# Side-chain chemistry of a minibinder against an IucA/IucC-like protein

A site that mixes nonpolar surface with charged side chains asks two things of a binder: to cover the nonpolar patches and to supply partners for the charges it screens from water. The site considered here belongs to an aerobactin siderophore biosynthesis IucA/IucC-like C-terminal domain-containing protein from Paenibacillaceae, and the binder is a 64-residue helical minibinder.

Target sequence: MDPFLTSDAWRELSGDYSLSTGEALPQSIKSLPLSELLKEETCRAYMEWLMGHIGSPNMSVAASMLVKRMASLLVAPLLSAMTYYNRGIGVQLEHCRLFHPDASAAGTAFPFMALSAAEVTAPETRDREAWRAMVVKQLFAERLTPVMKTIAAAGSVSMAILWENVMARIAPVYGHGQEQEGELRRRIRDDFFYMTQICSGEPFGMRKNPLASLTELDENRRLRGRSKRLTCCLYYQMAPEYCLKCPKP

Starting binder sequence: MPKSIKEKLQELLKAVSKSKSKRSRFFLIWELEDFVEINIEKIISNPELRPDYREALDLIEEER

Co-folded model of the target and the binder:
Amino acid sequence: MDPFLTSDAWRELSGDYSLSTGEALPQSIKSLPLSELLKEETCRAYMEWLMGHIGSPNMSVAASMLVKRMASLLVAPLLSAMTYYNRGIGVQLEHCRLFHPDASAAGTAFPFMALSAAEVTAPETRDREAWRAMVVKQLFAERLTPVMKTIAAAGSVSMAILWENVMARIAPVYGHGQEQEGELRRRIRDDFFYMTQICSGEPFGMRKNPLASLTELDENRRLRGRSKRLTCCLYYQMAPEYCLKCPKP
Amino acid sequence: MPKSIKEKLQELLKAVSKSKSKRSRFFLIWELEDFVEINIEKIISNPELRPDYREALDLIEEER
């Protein structure tokens, strides 16, 4: 058992993101390790099943929603561990299992994730920046990005759209920490600045840093897509008395 | 019996209102957002869901 995975701090953090630890997979109607999503045929088959399971209208929407869910389940908690707790959680893809309990019992058709093992690191006193660079590269270039590329191909969706979904789950980790004080507040700001403004594309497994332009745009508008923005506009026209901050008569 | 869109939407809204930590609140809002996005056509076409939909939009925008 990895000592970090049994710590009180990790138990709190994994609970907040609904991330399971250990091999406990209760009754699941579907499960697979993330390593299986590196295989084009397996990834396509899972996504075709997922499309029907979540009610997605097509494979592109299924791919987009899957990556956003994976960011919620893996990226957000691992970056929280890095920044809030100075702990690098190195996971191998075969030890990251997606699983689907019965949707009526789970309250959602989207998958959850279980980590069965992890390598835990901490920064050395004199060189946190080198450790941080390693943590970011391990999370993205060495793990998540290859999976995202296979998903993108299977769903015929651009990597740019997928990175917008990932950023939608990164930004709140660092935005909700603005109320912190002292060293932690500085670390939150510095780590977000590092990932968005300093990193090249290499730690992300991309030619250019995919997050660099997303901190200056309206992330919600880009991530929602055009049809979803039209739906919000239609809702205003159908129920204008409840539209937020719209001065319309 | 599978729960209706209305029942699930109301459960998610209740879960957000009962959340005790900021991180768990964000995660529940993310689940709410994903549910709304995948079911959006059914939600906006049902007048009984308009108040719940408006509440969900408020929470999603507040988190951003």

All structures and outcomes here are computed predictions, and real binding may differ. Each variant is made from the best design so far, and mutations always refer to the binder.

## The second helix and its neighbours

W30Y is predicted to weaken the interaction with the target greatly. In the starting design, W30 on the binder's second helix rests against target Y17, S72, A76, R169 and P172, whereas the variant cannot be placed reliably. Tyrosine is still aromatic, so its hydroxyl may be the difficulty, as a polar group is costly to bury without a partner. W30 is retained.

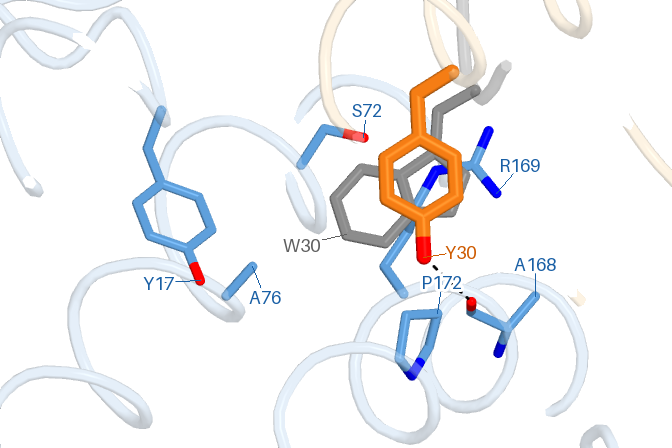
W30Y beside target Y17, S72, A76, R169 and P172, with the old side chain gray, the new one orange and target residues blue. Here and below, any dashes link polar atoms that lie close in one sampled model; the description keeps to bonds found in a majority of the models.

If E31F is tested, it is expected to come out far behind the starting design. Binder E31, on the same helix, forms a salt bridge with target R69. Phenylalanine cannot supply that charge, which plausibly explains why no dependable binding arrangement emerges. The glutamate stays.

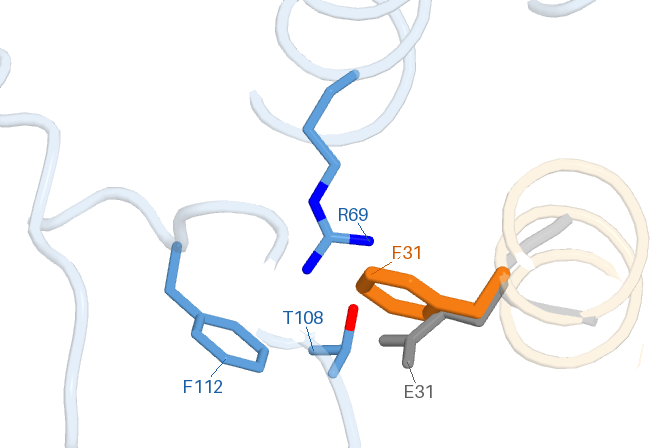
E31F, laid onto the earlier design's pose, near target R69, T108 and F112.

For F35Y+I38V, predicted binding deteriorates sharply relative to the starting design. On the second helix, binder F35 only grazes target F110, while binder I38 lies against target I54, G55 and S56. The variant's position is uncertain, and either the added hydroxyl or the shorter aliphatic side chain could be responsible. Neither is kept.

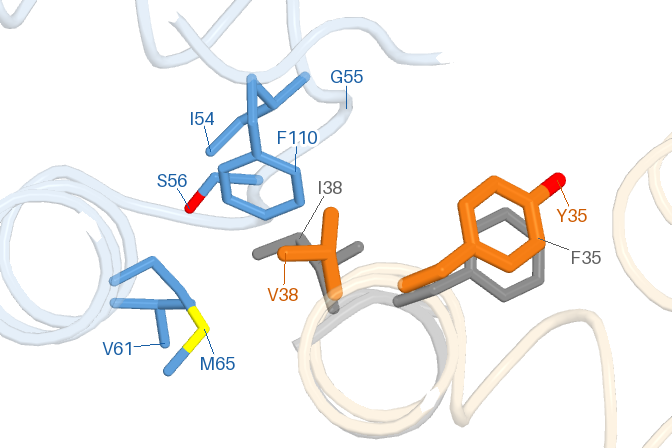
F35Y+I38V with target I54, G55, S56, M65 and F110.

E31Y+R54M+R64T greatly weakens the modelled interaction and is discarded. Binder R54, in the third helix, and the terminal R64 have no stable target contacts beforehand, and the variant has no well-defined placement. Losing the salt bridge from binder E31 to target R69 would fit the E31F result, although the other mutations may contribute.

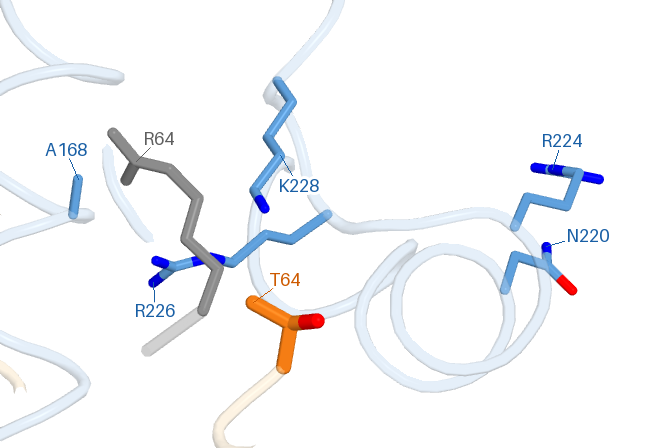
R64T with target N220, R224, R226 and K228.

In a test, F27I is expected to fall behind the starting design. Binder F27, on the second helix, spans target Y17, S18, S72 and L73; isoleucine reaches only D16 and Y17. The binder shifts, losing hydrogen bonds from its S21 to target D16 and from its R23 to target Y85. New packing between binder F26 and target V173 apparently cannot replace the ring's reach, and F27 remains.

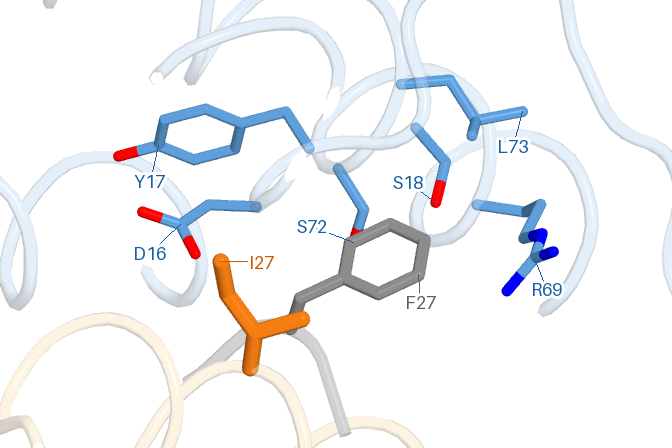
F27I with target D16, Y17, S18, S72 and L73.

With E61D, computed binding deteriorates relative to the starting design. Binder E61, in the third helix, has no persistent target contact at this stage, yet shortening it leaves the complex poorly defined. The contacts do not explain this result. E61 is kept.

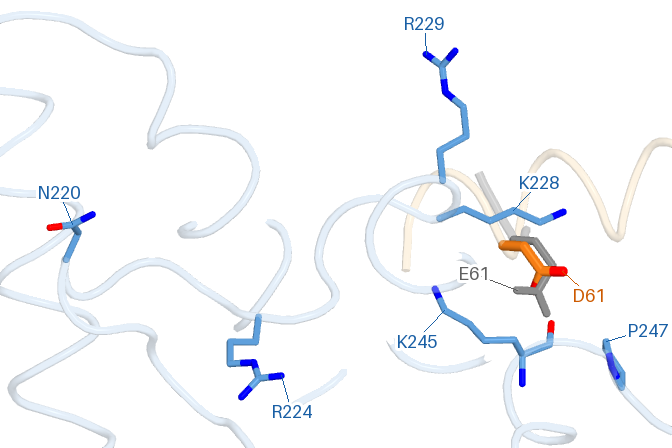
E61D with target R224, K228, R229 and K245.

R23F+F27E is predicted to weaken the interaction severely. Binder R23, in the loop before the second helix, pairs with target D16 and hydrogen-bonds to target Y85, while binder F27 covers the patch around target Y17 and L73. No reliable complex results, and the pair is dropped. A carboxylate on that largely nonpolar patch is a plausible cause, but this variant alone cannot separate the mutations.

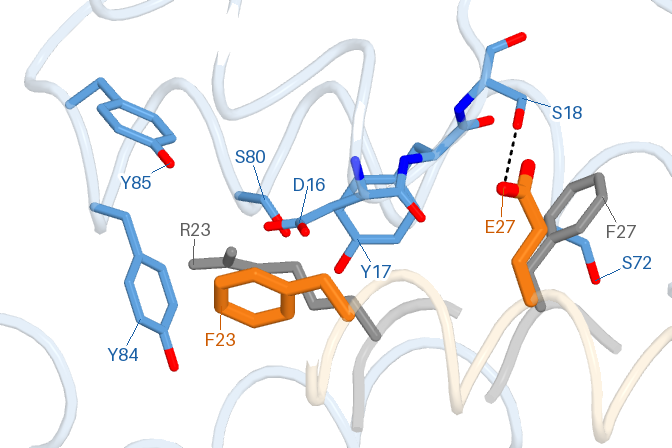
R23F+F27E with target D16, Y17, S72, Y84 and Y85.

## The surface around target K68 and F110

If tested, D34N+R54K is predicted to finish far behind the starting design. Binder D34, on the second helix, bridges target K68 and R169 and touches target M65 and F110. The variant's contacts cannot be assigned with confidence. Neutralizing D34 seems a likelier cause than the conservative change at the uninvolved binder R54, though neither is isolated and neither is retained.

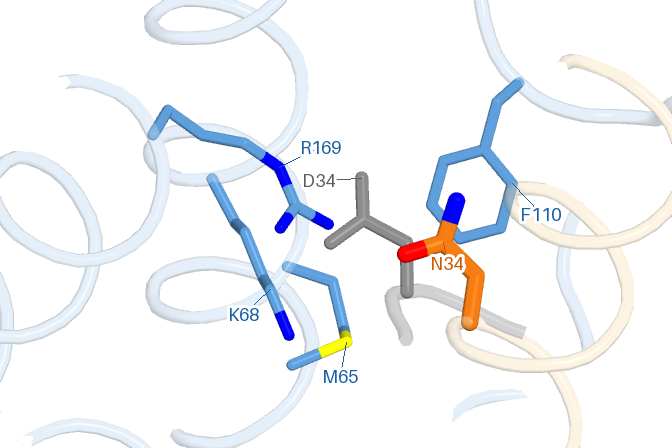
D34N with target M65, K68, F110 and R169.

For E37D, predicted binding deteriorates greatly. Binder E37, further along the helix, forms a salt bridge with target K68, and with aspartate the binder finds no convincing position. Because the charge is unchanged, the result suggests that side-chain length matters here. E37 stays.

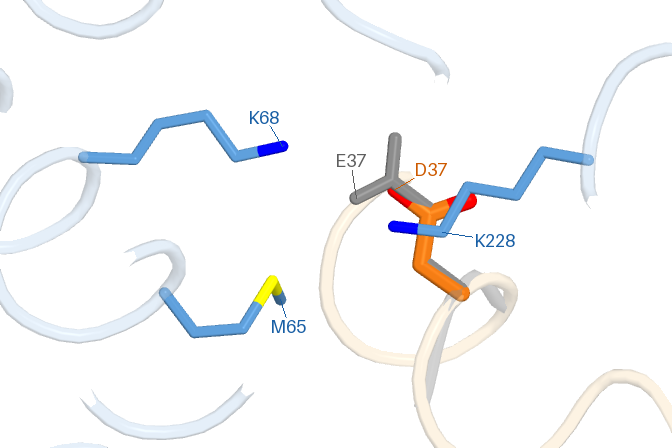
E37D, laid onto the earlier design's pose, near target M65, K68 and K228.

I38S+Y53R weakens the computed interaction, so the starting design remains the best so far. Serine removes most of the nonpolar bulk that binder I38 sets against target I54, G55 and S56. Arginine adds a charge where binder Y53, in the third helix, only brushes target Y235. Either could matter, and the new geometry is too uncertain to decide.

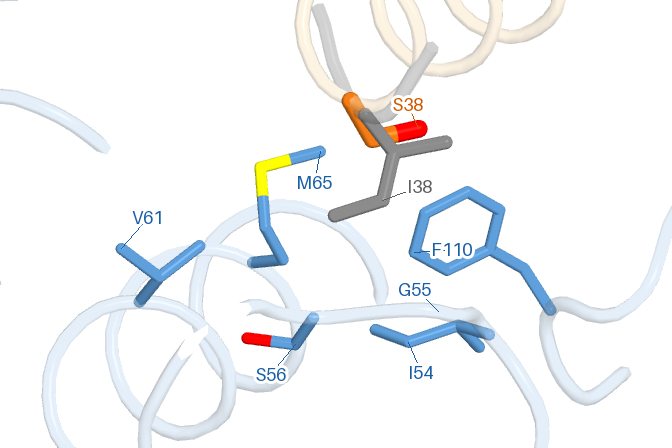
I38S, laid onto the earlier design's pose, near target I54, G55, S56 and F110.

## The two ends of the second helix

R23F alone is expected to come out ahead of the starting design, and it becomes the best design so far. The binder loop gives up arginine's salt bridge to target D16 and hydrogen bond to target Y85, and the phenylalanine settles against target D16, Y17 and Y84. A ring probably suits these tyrosine-rich surroundings.

Elsewhere, target K68 switches partners from binder D34 to E33, and binder E37 gains packing with target M65 and Y235. The result also points to F27E as the liability in the earlier pair.

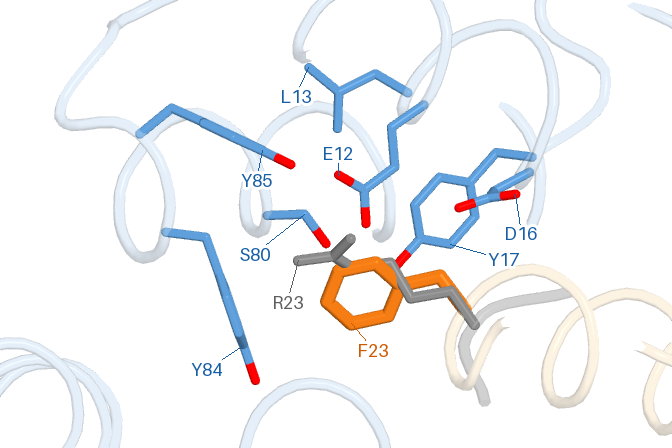
R23F with target L13, D16, Y17, Y84 and Y85.

With E11F+S21G, predicted binding improves over the R23F design, and both mutations are carried forward. Binder position 11, in the first helix, has no consistent target contact before or after. In the loop, glycine loses serine's hydrogen bond to target D16, but binder K22 and F23 gain backbone hydrogen bonds to that residue. Target K68 also returns from binder E33 to D34. Glycine's flexibility may let the loop fit more closely, although its effect is not isolated.

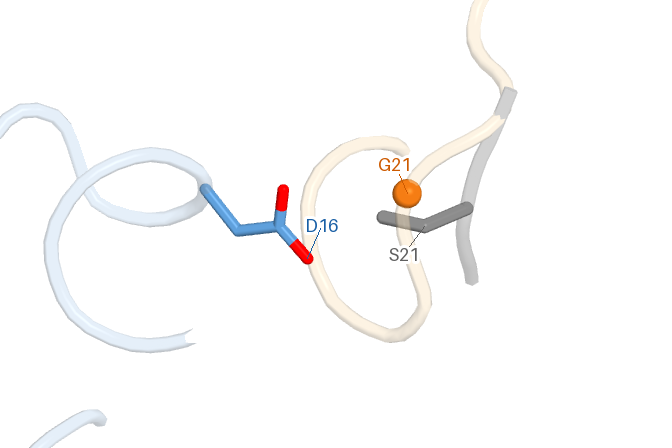
S21G beside target D16.

L28K+I38L strengthens the modelled interaction and gives the new best design so far. Binder position 28, on the second helix, has no lasting target contact as either residue. Binder L38 keeps isoleucine's contacts with target I54, S56 and F110 but drops those with G55 and M65. The contacts offer no clear explanation: leucine's shape may fit better, or lysine may suit a position away from the interface.

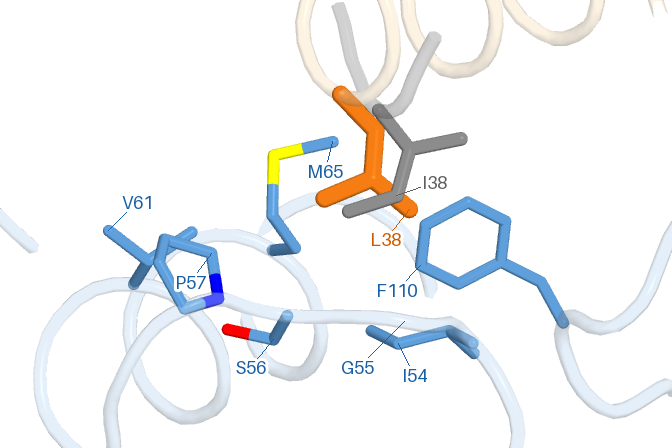
I38L with target I54, G55, S56, M65 and F110.

## The central face and its margins

If I5L+K22P+E33D is tested, it is expected to fall far behind the best design so far. Binder position 5, in the first helix, stays out of the interface. In the loop, proline trades K22's backbone hydrogen bond to target D16 and packing with target Y84 for contact with target H176. The binder shifts, and its F23 also loses a backbone hydrogen bond to D16.

Binder D33 keeps the salt bridge to target R169 and adds one to target K68. Proline, which is rigid and lacks an amide hydrogen, is therefore the more plausible cause, though unproven. None of these mutations is kept.

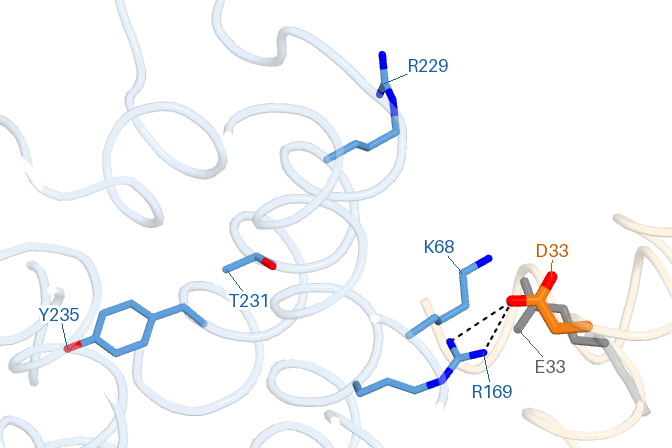
E33D with target K68, R169 and Y235.

For F26M+W30F+E63I, computed binding improves, and all three mutations join the best design so far. On the second helix, binder M26 keeps contact with target Y17 and V173 and exchanges target H176 for P172, while binder F23 picks up H176. Binder F30 retains target S72, R169 and P172 but no longer reaches Y17 or A76. In the third helix, binder I63 still meets target P172 but loses a backbone hydrogen bond to H176. Target K68 again moves from binder D34 to E33.

No single mutation can take the credit. The tolerance of phenylalanine here does support the idea that W30Y suffers from its hydroxyl more than from its smaller ring.

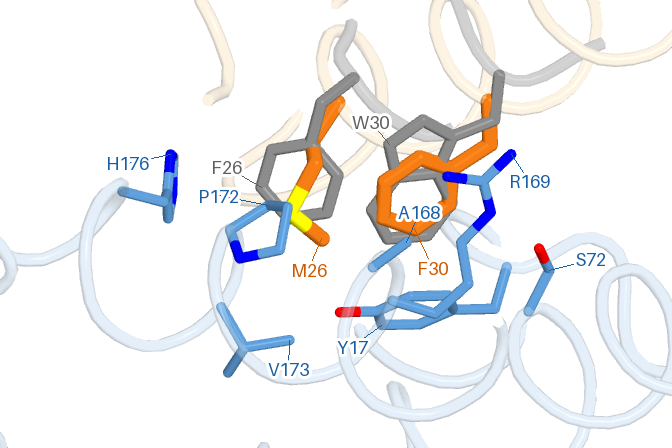
F26M and W30F with target Y17, S72, R169, P172, V173 and H176.

E37K is predicted to weaken the interaction and is not adopted. The lysine still touches target Y235, but it loses contact with target M65 and puts a positive charge beside target K68, where glutamate forms a salt bridge. The binder moves, and its K22 loses backbone hydrogen bonds to target D16 and H176. Together with E37D, this suggests that the position needs both negative charge and reach.

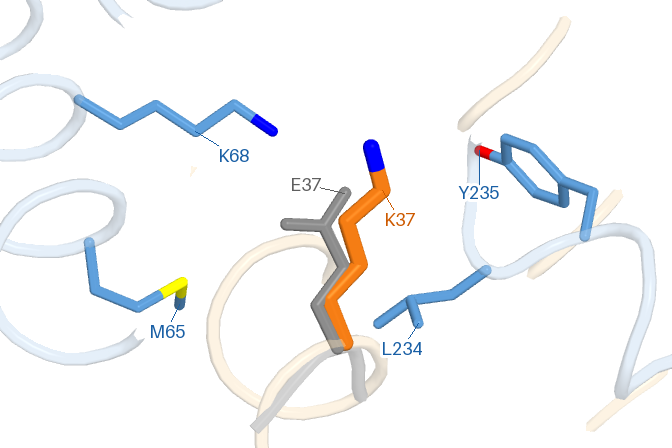
E37K with target M65, K68, L234 and Y235.

In a test, L57D is expected to come out about level with the best design so far. Binder L57, in the third helix, leans on target L244, whereas aspartate makes no sustained contact. This peripheral packing appears to contribute little. The design keeps L57.

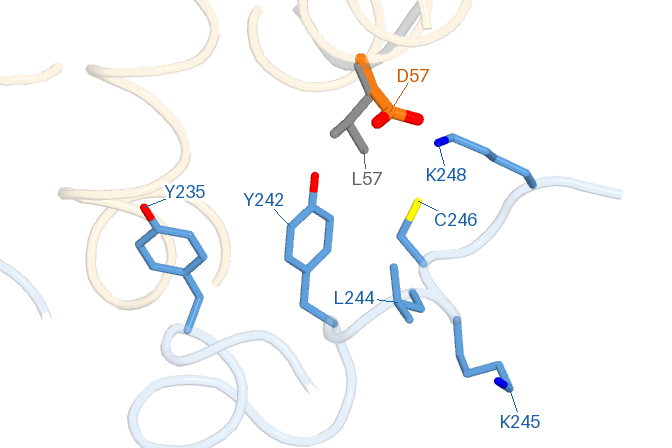
L57D with target Y235, Y242, L244 and K245.

With F30L, predicted binding deteriorates relative to the best design so far. Binder F30 contacts target S72, R169 and P172, but leucine holds only R169. The salt bridge from binder E33 to target K68 also disappears, as does packing between binder I40 and target M238. A flat ring seems to cover this surface better than a branched side chain, and F30 is retained.

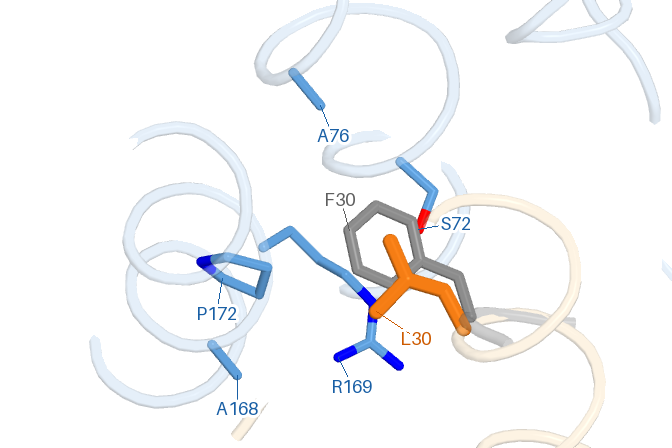
F30L with target S72, A76, R169 and P172.

## The whole interface

The best design overall carries E11F+S21G+R23F+F26M+L28K+W30F+I38L+E63I. It is predicted to bind far better than the starting design, and its interface is modelled with confidence.

Final binder sequence: MPKSIKEKLQFLLKAVSKSKGKFSRMFKIFELEDFVELNIEKIISNPELRPDYREALDLIEEIR

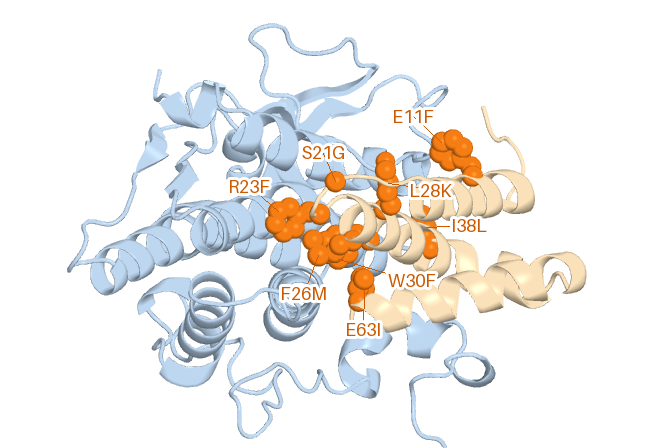
The final complex, with the target pale blue, the binder pale orange and side chains that differ from the start as orange spheres.

The predictions favor an aromatic core at binder positions 23, 27 and 30. Phenylalanine suits position 23 beside target Y17 and Y84, the only gain traced to a single mutation, and position 27 across target Y17, S72 and L73. Position 30, against target R169 and P172, accepts tryptophan or phenylalanine, while tyrosine and leucine fare worse.

Next to this core, they favor acidic side chains facing the target's basic ones: binder E31 with target R69, E33 with K68 and R169, D34 with R169, and E37 with K68. Binder position 38 appears to want leucine or isoleucine against target I54 and F110. Glycine at binder position 21 and methionine at 26 also accompany gains, although these preferences, like that at 38, rest on combined mutations.

The predictions argue against removing the ring at binder position 27, neutralizing 31, shortening the glutamate at 37 or 61, or reversing the charge at 37. Less directly, they disfavor neutralizing position 34 or placing proline in the loop whose backbone engages target D16.